# Designing a minibinder for a bacterial short-chain dehydrogenase

Target sequence: MAEAPAGDNAPPRSVINVSSILGLVTAAPLGGASYAASKAGLLGLTRELAGQWGGSGTRVNALAPGWFRTEMTADLFGDERSSRWVERNTLLRRGGDAHELDGALLFLASDASSYCTGQILTVDGGWTAR

Starting binder: MKKRSKPTVPGDDTIYSIELELSMSDPDGNPDRYIEVQFDNFGPEDDEELEKYIKASEKLMKRWAKILKKYMKEELKKEEEQ

This is the structural model for those sequences.
């Protein structure tokens, strides 16, 4: 046998694109049109790469976090009105902490999601379910 | 009055990307598993907002690198026991 087909016996690969709920829904009245466009574009890229790479054993999914306490959101959570806005508009009535993304990461990274590709997993306290 | 000169569409020169990639080989040195986490950034138009995004992404990436390394070591150990 001169050569095996590409992708035969390749080890599994998982690609996780970090998007945002702002790629799915508006942040109004907050600004961020460029950010929203960027994160929406990642969702399209996720689907396309999943299609192109699935036959080679690569899964491609997006993780879309909601309002989490980060350097990017420090001003939002430091302001009482904005913090209440998050509380009123999440089903869990709070922002998330960074460790609350870890399970979603591990799910997408592992064989627990071996039949998931091209998908978007939101972790947002119910923001996008409203 | 604000002034913006940067393009905002995908594919322009201002797109930034940060990537975490982990791979593990079995004890014989063969490739076993690959995990890639991509923090792509087509950019907030504001340099300050971009810097905040980069800092948050780097902090999360450091946390996740530890978690993924632990996961991969545990998976390799399970494969050795089969």
């Amino acid at each position: 046998m001169a050569e095996a087909p590409a992708g035969d016996n390749a080890p599994p690969r998982s690609v996780i694109n970090v998007s945002s709920i702002l790629g799915l829904v508006t942040a109004a009245p907050l600004g961020g049109a460029s950010y929203a466009a960027s994160k929406a574009g990642l969702l399209g890229l996720t689907r396309e790469l999943a299609g192109q790479w699935g036959g080679s054993g690569t899964r491609v999914n997006a993780l879309a976090p909601g309002w989490f306490r980060t350097e990017m959101t420090a001003d939002l959570f430091g302001d009482e009105r904005s913090s209440r806005w998050v509380e009123r508009n999440t089903l869990l009535r709070r922002g998330g902490d960074a460790h609350e993304l870890d399970g979603a990461l591990l799910f997408l990274a592992s064989d627990a999601s071996s039949y998931c590709t091209g998908q978007i997993l939101t972790v947002d306290g119910g923001w996008t379910a409203r | 009055m604000k002034k913006r000169s940067k393009p905002t569409v995908p594919g322009d020169d201002t797109i930034y990307s940060i990537e975490l990639e982990l791979s593990m080989s079995d004890p014989d040195g063969n490739p076993d598993r690959y995990i890639e986490v991509q923090f792509d950034n087509f950019g907030p138009e504001d340099d300050e907002e971009l810097e905040k995004y980069i800092k948050a992404s780097e902090k999360l990436m450091k946390r996740w690198a530890k978690i993924l390394k632990k996961y991969m070591k545990e998976e390799l150990k399970k494969e050795e026991e089969q």

The binder's second strand pairs with the dehydrogenase strand running from Arg13 to Val18. Its helix lies against a target surface that includes Leu101, Asp102, Leu105 and Leu106.

All structures and binding changes here are computed predictions, not observations. Each trial mutates the parent sequence, the best binder so far, which is replaced only where stated.

## The paired strand and the helix face

Problem 1. What does D40H do near the end of the binder's strand?

Solution. It is predicted to leave stability about unchanged. Like Asp, His makes a backbone hydrogen bond to target Lys39 and rests against target Leu42, suggesting that negative charge is dispensable here.

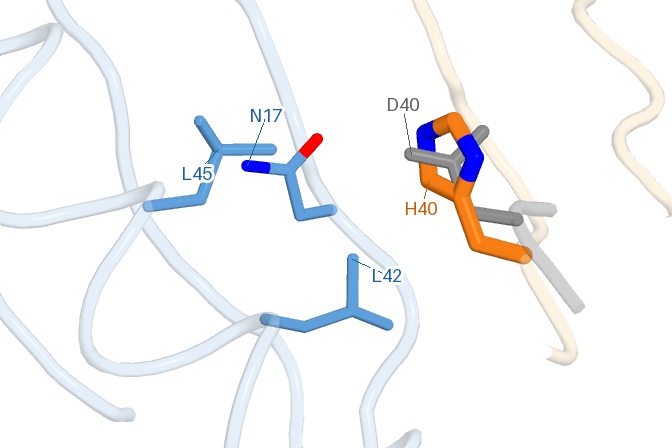
D40H beside target Asn17, Leu42 and Leu45, with the old side chain gray, the new one orange and target residues blue. In every panel, a dashed line is a polar contact in that particular model; the text counts only contacts that most of the models share.

Problem 2. How does the helix mutation L68V fare?

Solution. The model predicts that it destabilizes the complex. Leu sits against target Leu105, which the shorter Val only grazes. New contacts from binder Val37 and Leu60 apparently cannot compensate.

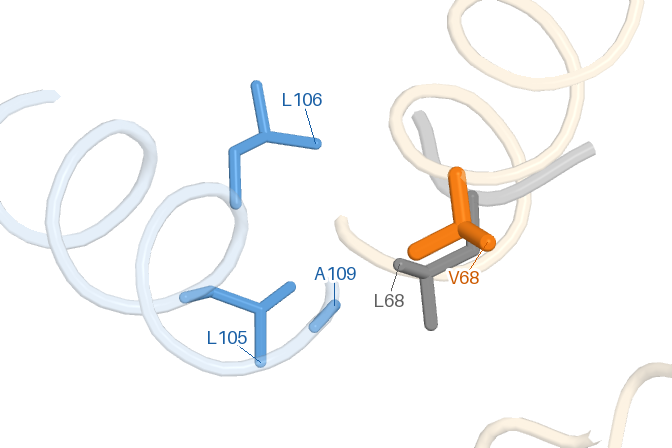
L68V with target Leu105, Leu106 and Ala109.

Problem 3. What follows from Y34S, early in the strand?

Solution. Y34S is predicted to stabilize the complex and becomes the parent sequence. Ser gives up the ring's packing on target Pro11 and Arg13 but keeps the backbone hydrogen bonds to Pro12 and Ser14. The contacts do not explain the gain; perhaps a small residue eases strand pairing.

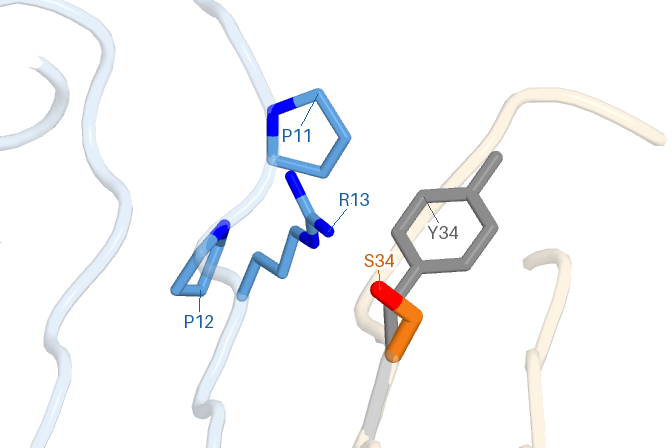
Y34S with target Pro11, Pro12 and Arg13.

## The strand and its flanking loops

Problem 4. What happens when P31A, F42Q and E45K are combined?

Solution. Destabilization is predicted. Ala31 still touches target Pro11, but Gln42 loses Phe's backbone bond to target Ser38 and its packing on Leu42. Lys45 abandons Glu's hydrogen bonds to target Ala33 and Ser34. Either loss could matter.

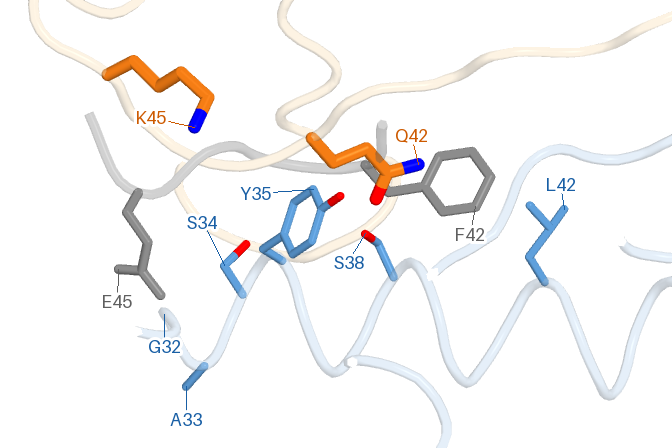
F42Q and E45K near target Ala33, Ser34, Ser38 and Leu42.

Problem 5. How does the strand respond to E36N, F42P and G43D?

Solution. Together they are predicted to destabilize the complex greatly. The binder shifts: Asn36 pairs with target Ile16 and Val18 instead of Ser14 and Ile16, and lacks Glu's salt bridge to Arg13. Pro42 and Asp43 lose the backbone bonds to target Ser38 and Ser34. Proline, lacking an amide hydrogen, often disrupts strands, but no mutation is isolated.

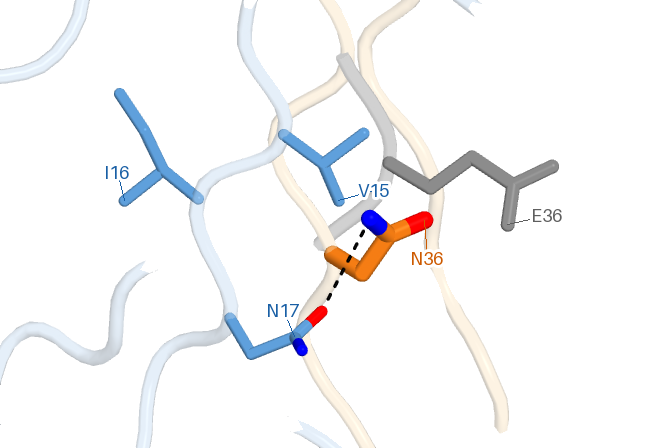
E36N near target Val15, Ile16 and Asn17, with the old binder laid onto the new pose.

## The helix face and the neighboring strand

Problem 6. What is the effect of L68F in the helix?

Solution. A large destabilization is predicted. Phe reaches beyond target Leu105 to Leu106 and Ala109, while binder Glu45 loses a hydrogen bond to target Ser34. With Val also disfavored, the site seems to select for shape rather than sheer contact.

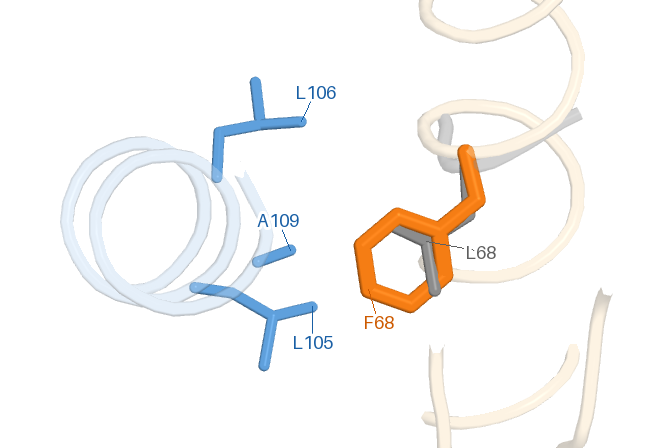
L68F with target Leu105, Leu106 and Ala109.

Problem 7. What do R33L and S34V in the strand do alongside W64Y in the helix?

Solution. They are predicted to destabilize the complex severely. The pose moves, with Val34 pairing further along the target strand. Leu33 trades a salt bridge with target Asp111 for packing on Ser14, Ile16 and Ala109. Tyr64 retains target Leu105 but loses Trp's contacts with Leu63, Leu101 and Asp102. The blame cannot be divided.

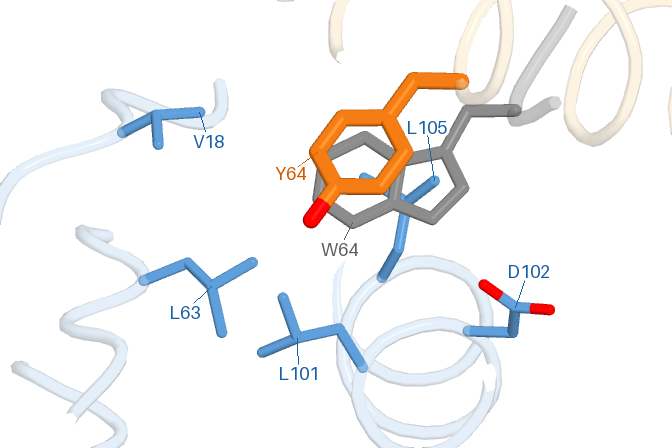
W64Y with target Val18, Leu63, Leu101, Asp102 and Leu105.

Problem 8. What comes of Q38V and D40E in the strand, plus Y71F in the helix?

Solution. Predicted stability stays about level. Val38 and Glu40 keep their backbone bonds while losing packing on target Asn17 and Leu42, respectively. Phe71 covers target Leu106 and Ser110 as Tyr did, so the hydroxyl seems unnecessary.

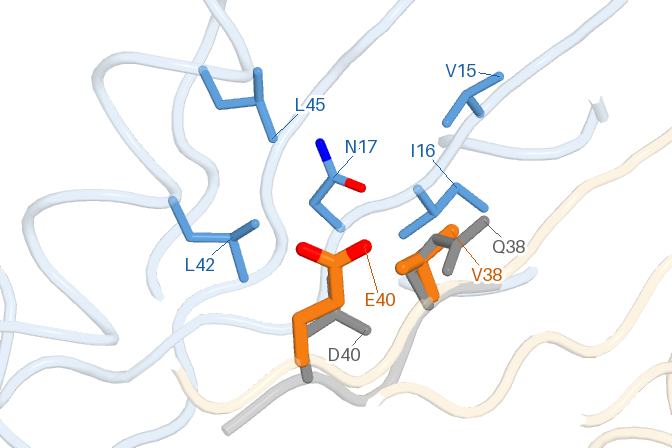
Q38V and D40E near target Ile16, Asn17 and Leu42.

Problem 9. How does R33I fare at the start of the strand?

Solution. It is predicted to destabilize the complex sharply. Ile cannot form Arg's salt bridge with target Asp111 and merely brushes Pro12. Binder Glu36 also loses its bridge to target Arg13, so a hydrophobic residue here may unsettle this charged region.

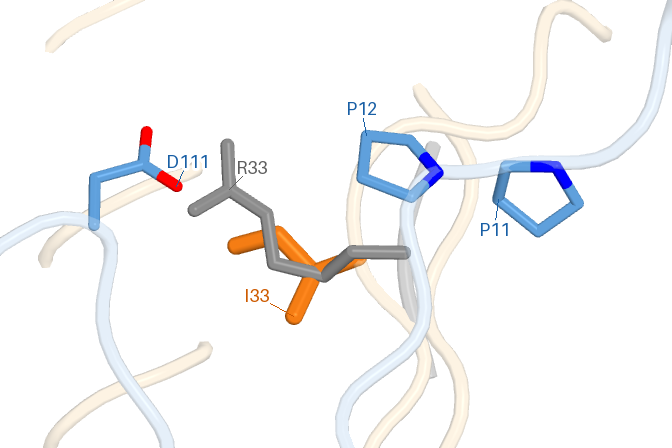
R33I with target Pro11, Pro12 and Asp111.

Problem 10. What results from Q38N and D40H in the strand with W64F in the helix?

Solution. This trio is predicted to stabilize the complex and becomes the parent sequence. Asn38 hydrogen-bonds to target Asn17, where Gln only packed, and His40 keeps Asp's contacts. Phe64 loses the hydrogen bond to target Asp102 but stays among Leu63, Leu101 and Leu105, a natural setting for a nonpolar ring. The helix gains contacts with target Glu71 and Met72, though binder Arg33 loses its salt bridge. D40H alone was neutral, which points toward the other two mutations without separating them.

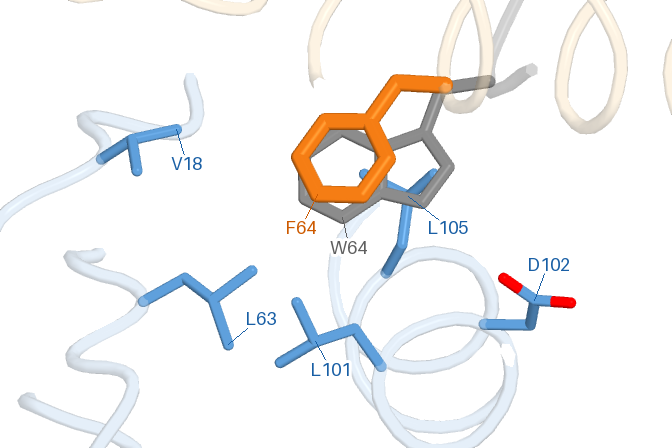
W64F with target Val18, Leu63, Leu101, Asp102 and Leu105.

## Around target Pro11 and Arg13

Problem 11. What does S34E do in the strand?

Solution. The prediction is a less stable complex. Glu keeps the backbone pairing and touches target Arg13 without forming a salt bridge. Binder Arg33 regains its bridge, but Pro31 leaves target Pro11. As with Tyr, a longer side chain seems less suitable than Ser.

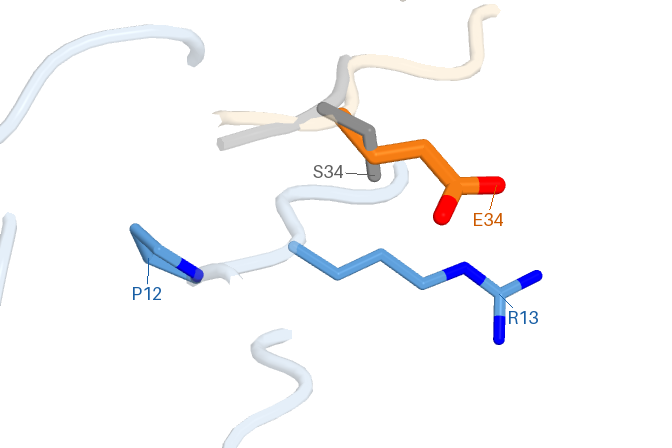
S34E with target Pro12 and Arg13.

Problem 12. How does the loop mutation P31V turn out?

Solution. It is predicted to destabilize the complex. Val contacts target Pro11 just as Pro did, while binder Lys55 loses target Met72. The local contacts offer no explanation, though proline's rigidity may help shape the loop.

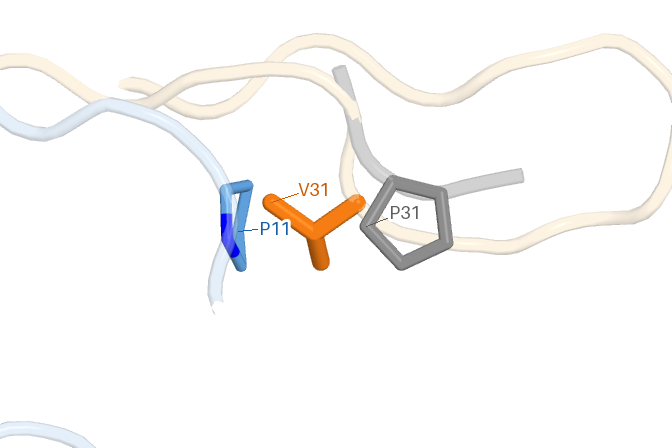
P31V with target Pro11.

Problem 13. What is the effect of E36H in mid-strand?

Solution. Computed stability falls. His preserves the backbone bonds and packs against target Arg13 and Val15, but the salt bridge to Arg13 disappears. That charge pairing probably makes Glu the better fit.

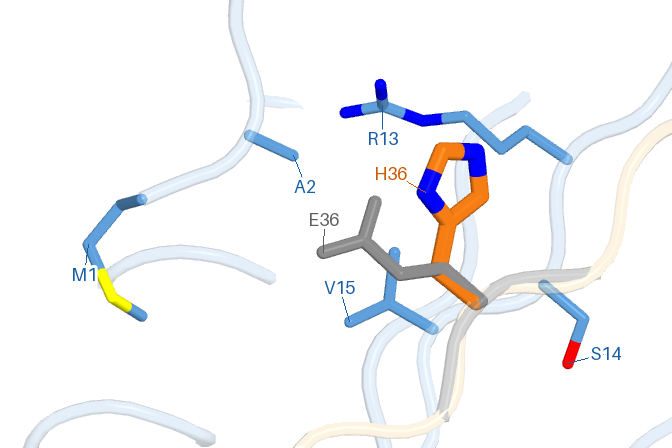
E36H near target Arg13, Ser14 and Val15.

## Along the helix and into the loops

Problem 14. What does I67M change on the helix face?

Solution. I67M is predicted to destabilize the complex. Both residues touch target Asp102, Leu105 and Leu106, but nearby binder Phe64 loses target Leu63. Flexible Met may support this hydrophobic cluster less well than branched Ile.

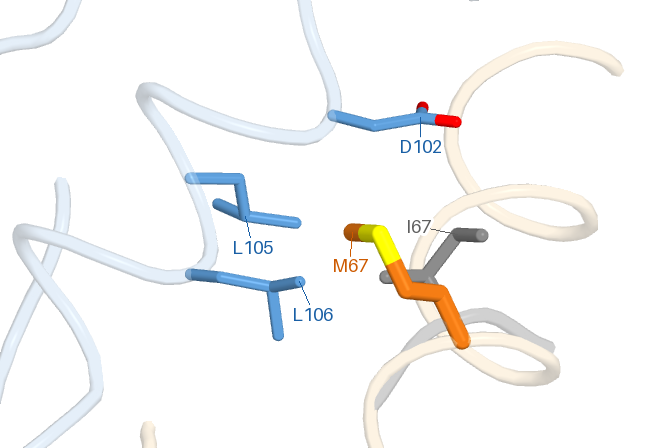
I67M with target Asp102, Leu105 and Leu106.

Problem 15. What follows from I15S in the first strand with A56P and K59M in the helix?

Solution. The complex is predicted to lose stability. Position 15 has no lasting target contact either way. Pro56 loses Ala's contact with target Met72 and may distort the helix. Met59 exchanges a salt bridge with target Glu71 for packing on Thr70. Their separate costs are unknown.

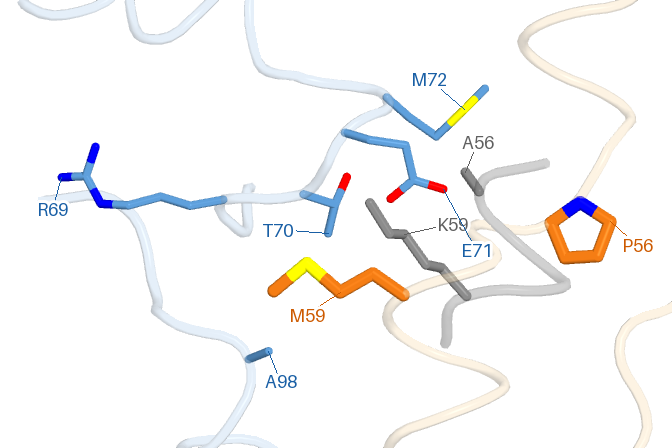
K59M and A56P near target Thr70, Glu71 and Met72.

Problem 16. How does the N-terminal M1G fare with the strand mutations S34E and F39I?

Solution. The combination is predicted to destabilize the complex. Position 1 stays off the interface, and Ile39 contacts target Val18 as Phe did. Glu34 adds contacts with target Pro11 and Arg13, while binder Pro31 again leaves Pro11. S34E was unfavorable alone and could account for the result.

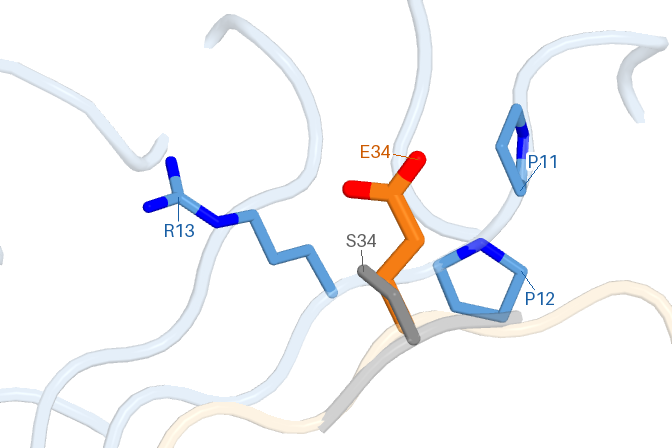
S34E with target Pro11, Pro12 and Arg13.

Problem 17. What do the loop mutations D28E, P31V and P44V do together?

Solution. Lower stability is predicted. Position 28 makes no persistent contact before or after, and Val31 still meets target Pro11. Val44 packs against target Ser34 in place of Pro's backbone hydrogen bond. P31V, unfavorable alone, may contribute.

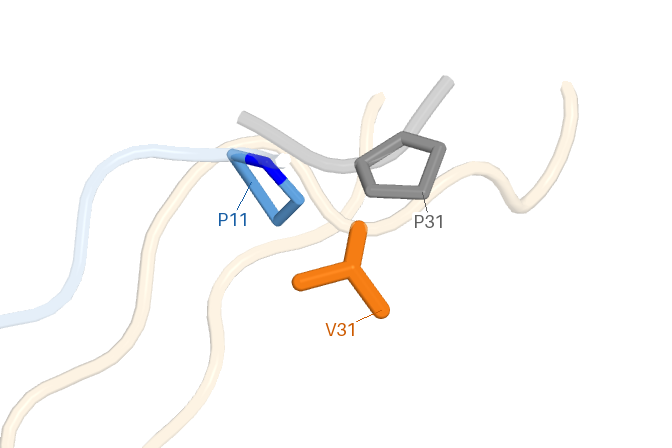
P31V with target Pro11.

## What this target wants

The best design carries Y34S, Q38N, D40H and W64F. It is predicted to form a far more stable complex than the starting binder, with a confidently modelled interface.

Final binder: MKKRSKPTVPGDDTIYSIELELSMSDPDGNPDRSIEVNFHNFGPEDDEELEKYIKASEKLMKRFAKILKKYMKEELKKEEEQ

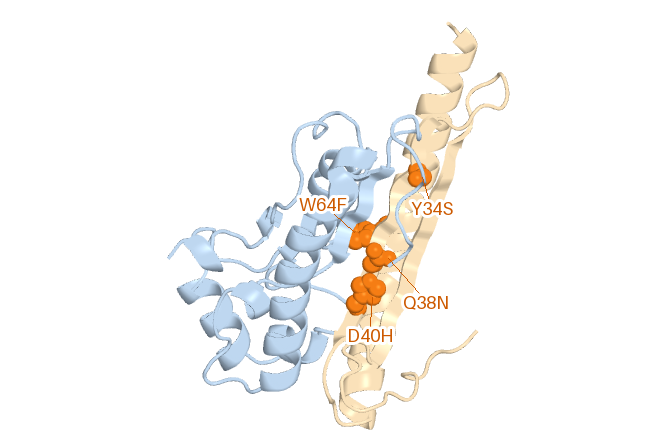
The final complex, with the target pale blue, the binder pale orange and side chains that differ from the start as orange spheres.

The predictions favor a strand whose positions 34, 36 and 38 pair with the target backbone from Pro12 to Val18. On the binder, they prefer Pro31, Arg33, a small Ser34 and an acidic Glu36 facing target Arg13. Position 40 is tolerant. Asn38 and Phe64 are supported as part of a combination, while Phe42, Glu45, Ala56 and Lys59 were replaced only in unfavorable groups.

On the helix, the predictions favor closely fitted hydrophobic residues against the target's leucines: Phe64, Ile67, Leu68 and an aromatic ring at 71. They argue against resizing Leu68, lengthening Ser34, making position 33 hydrophobic and, less certainly, putting proline into the strand or helix.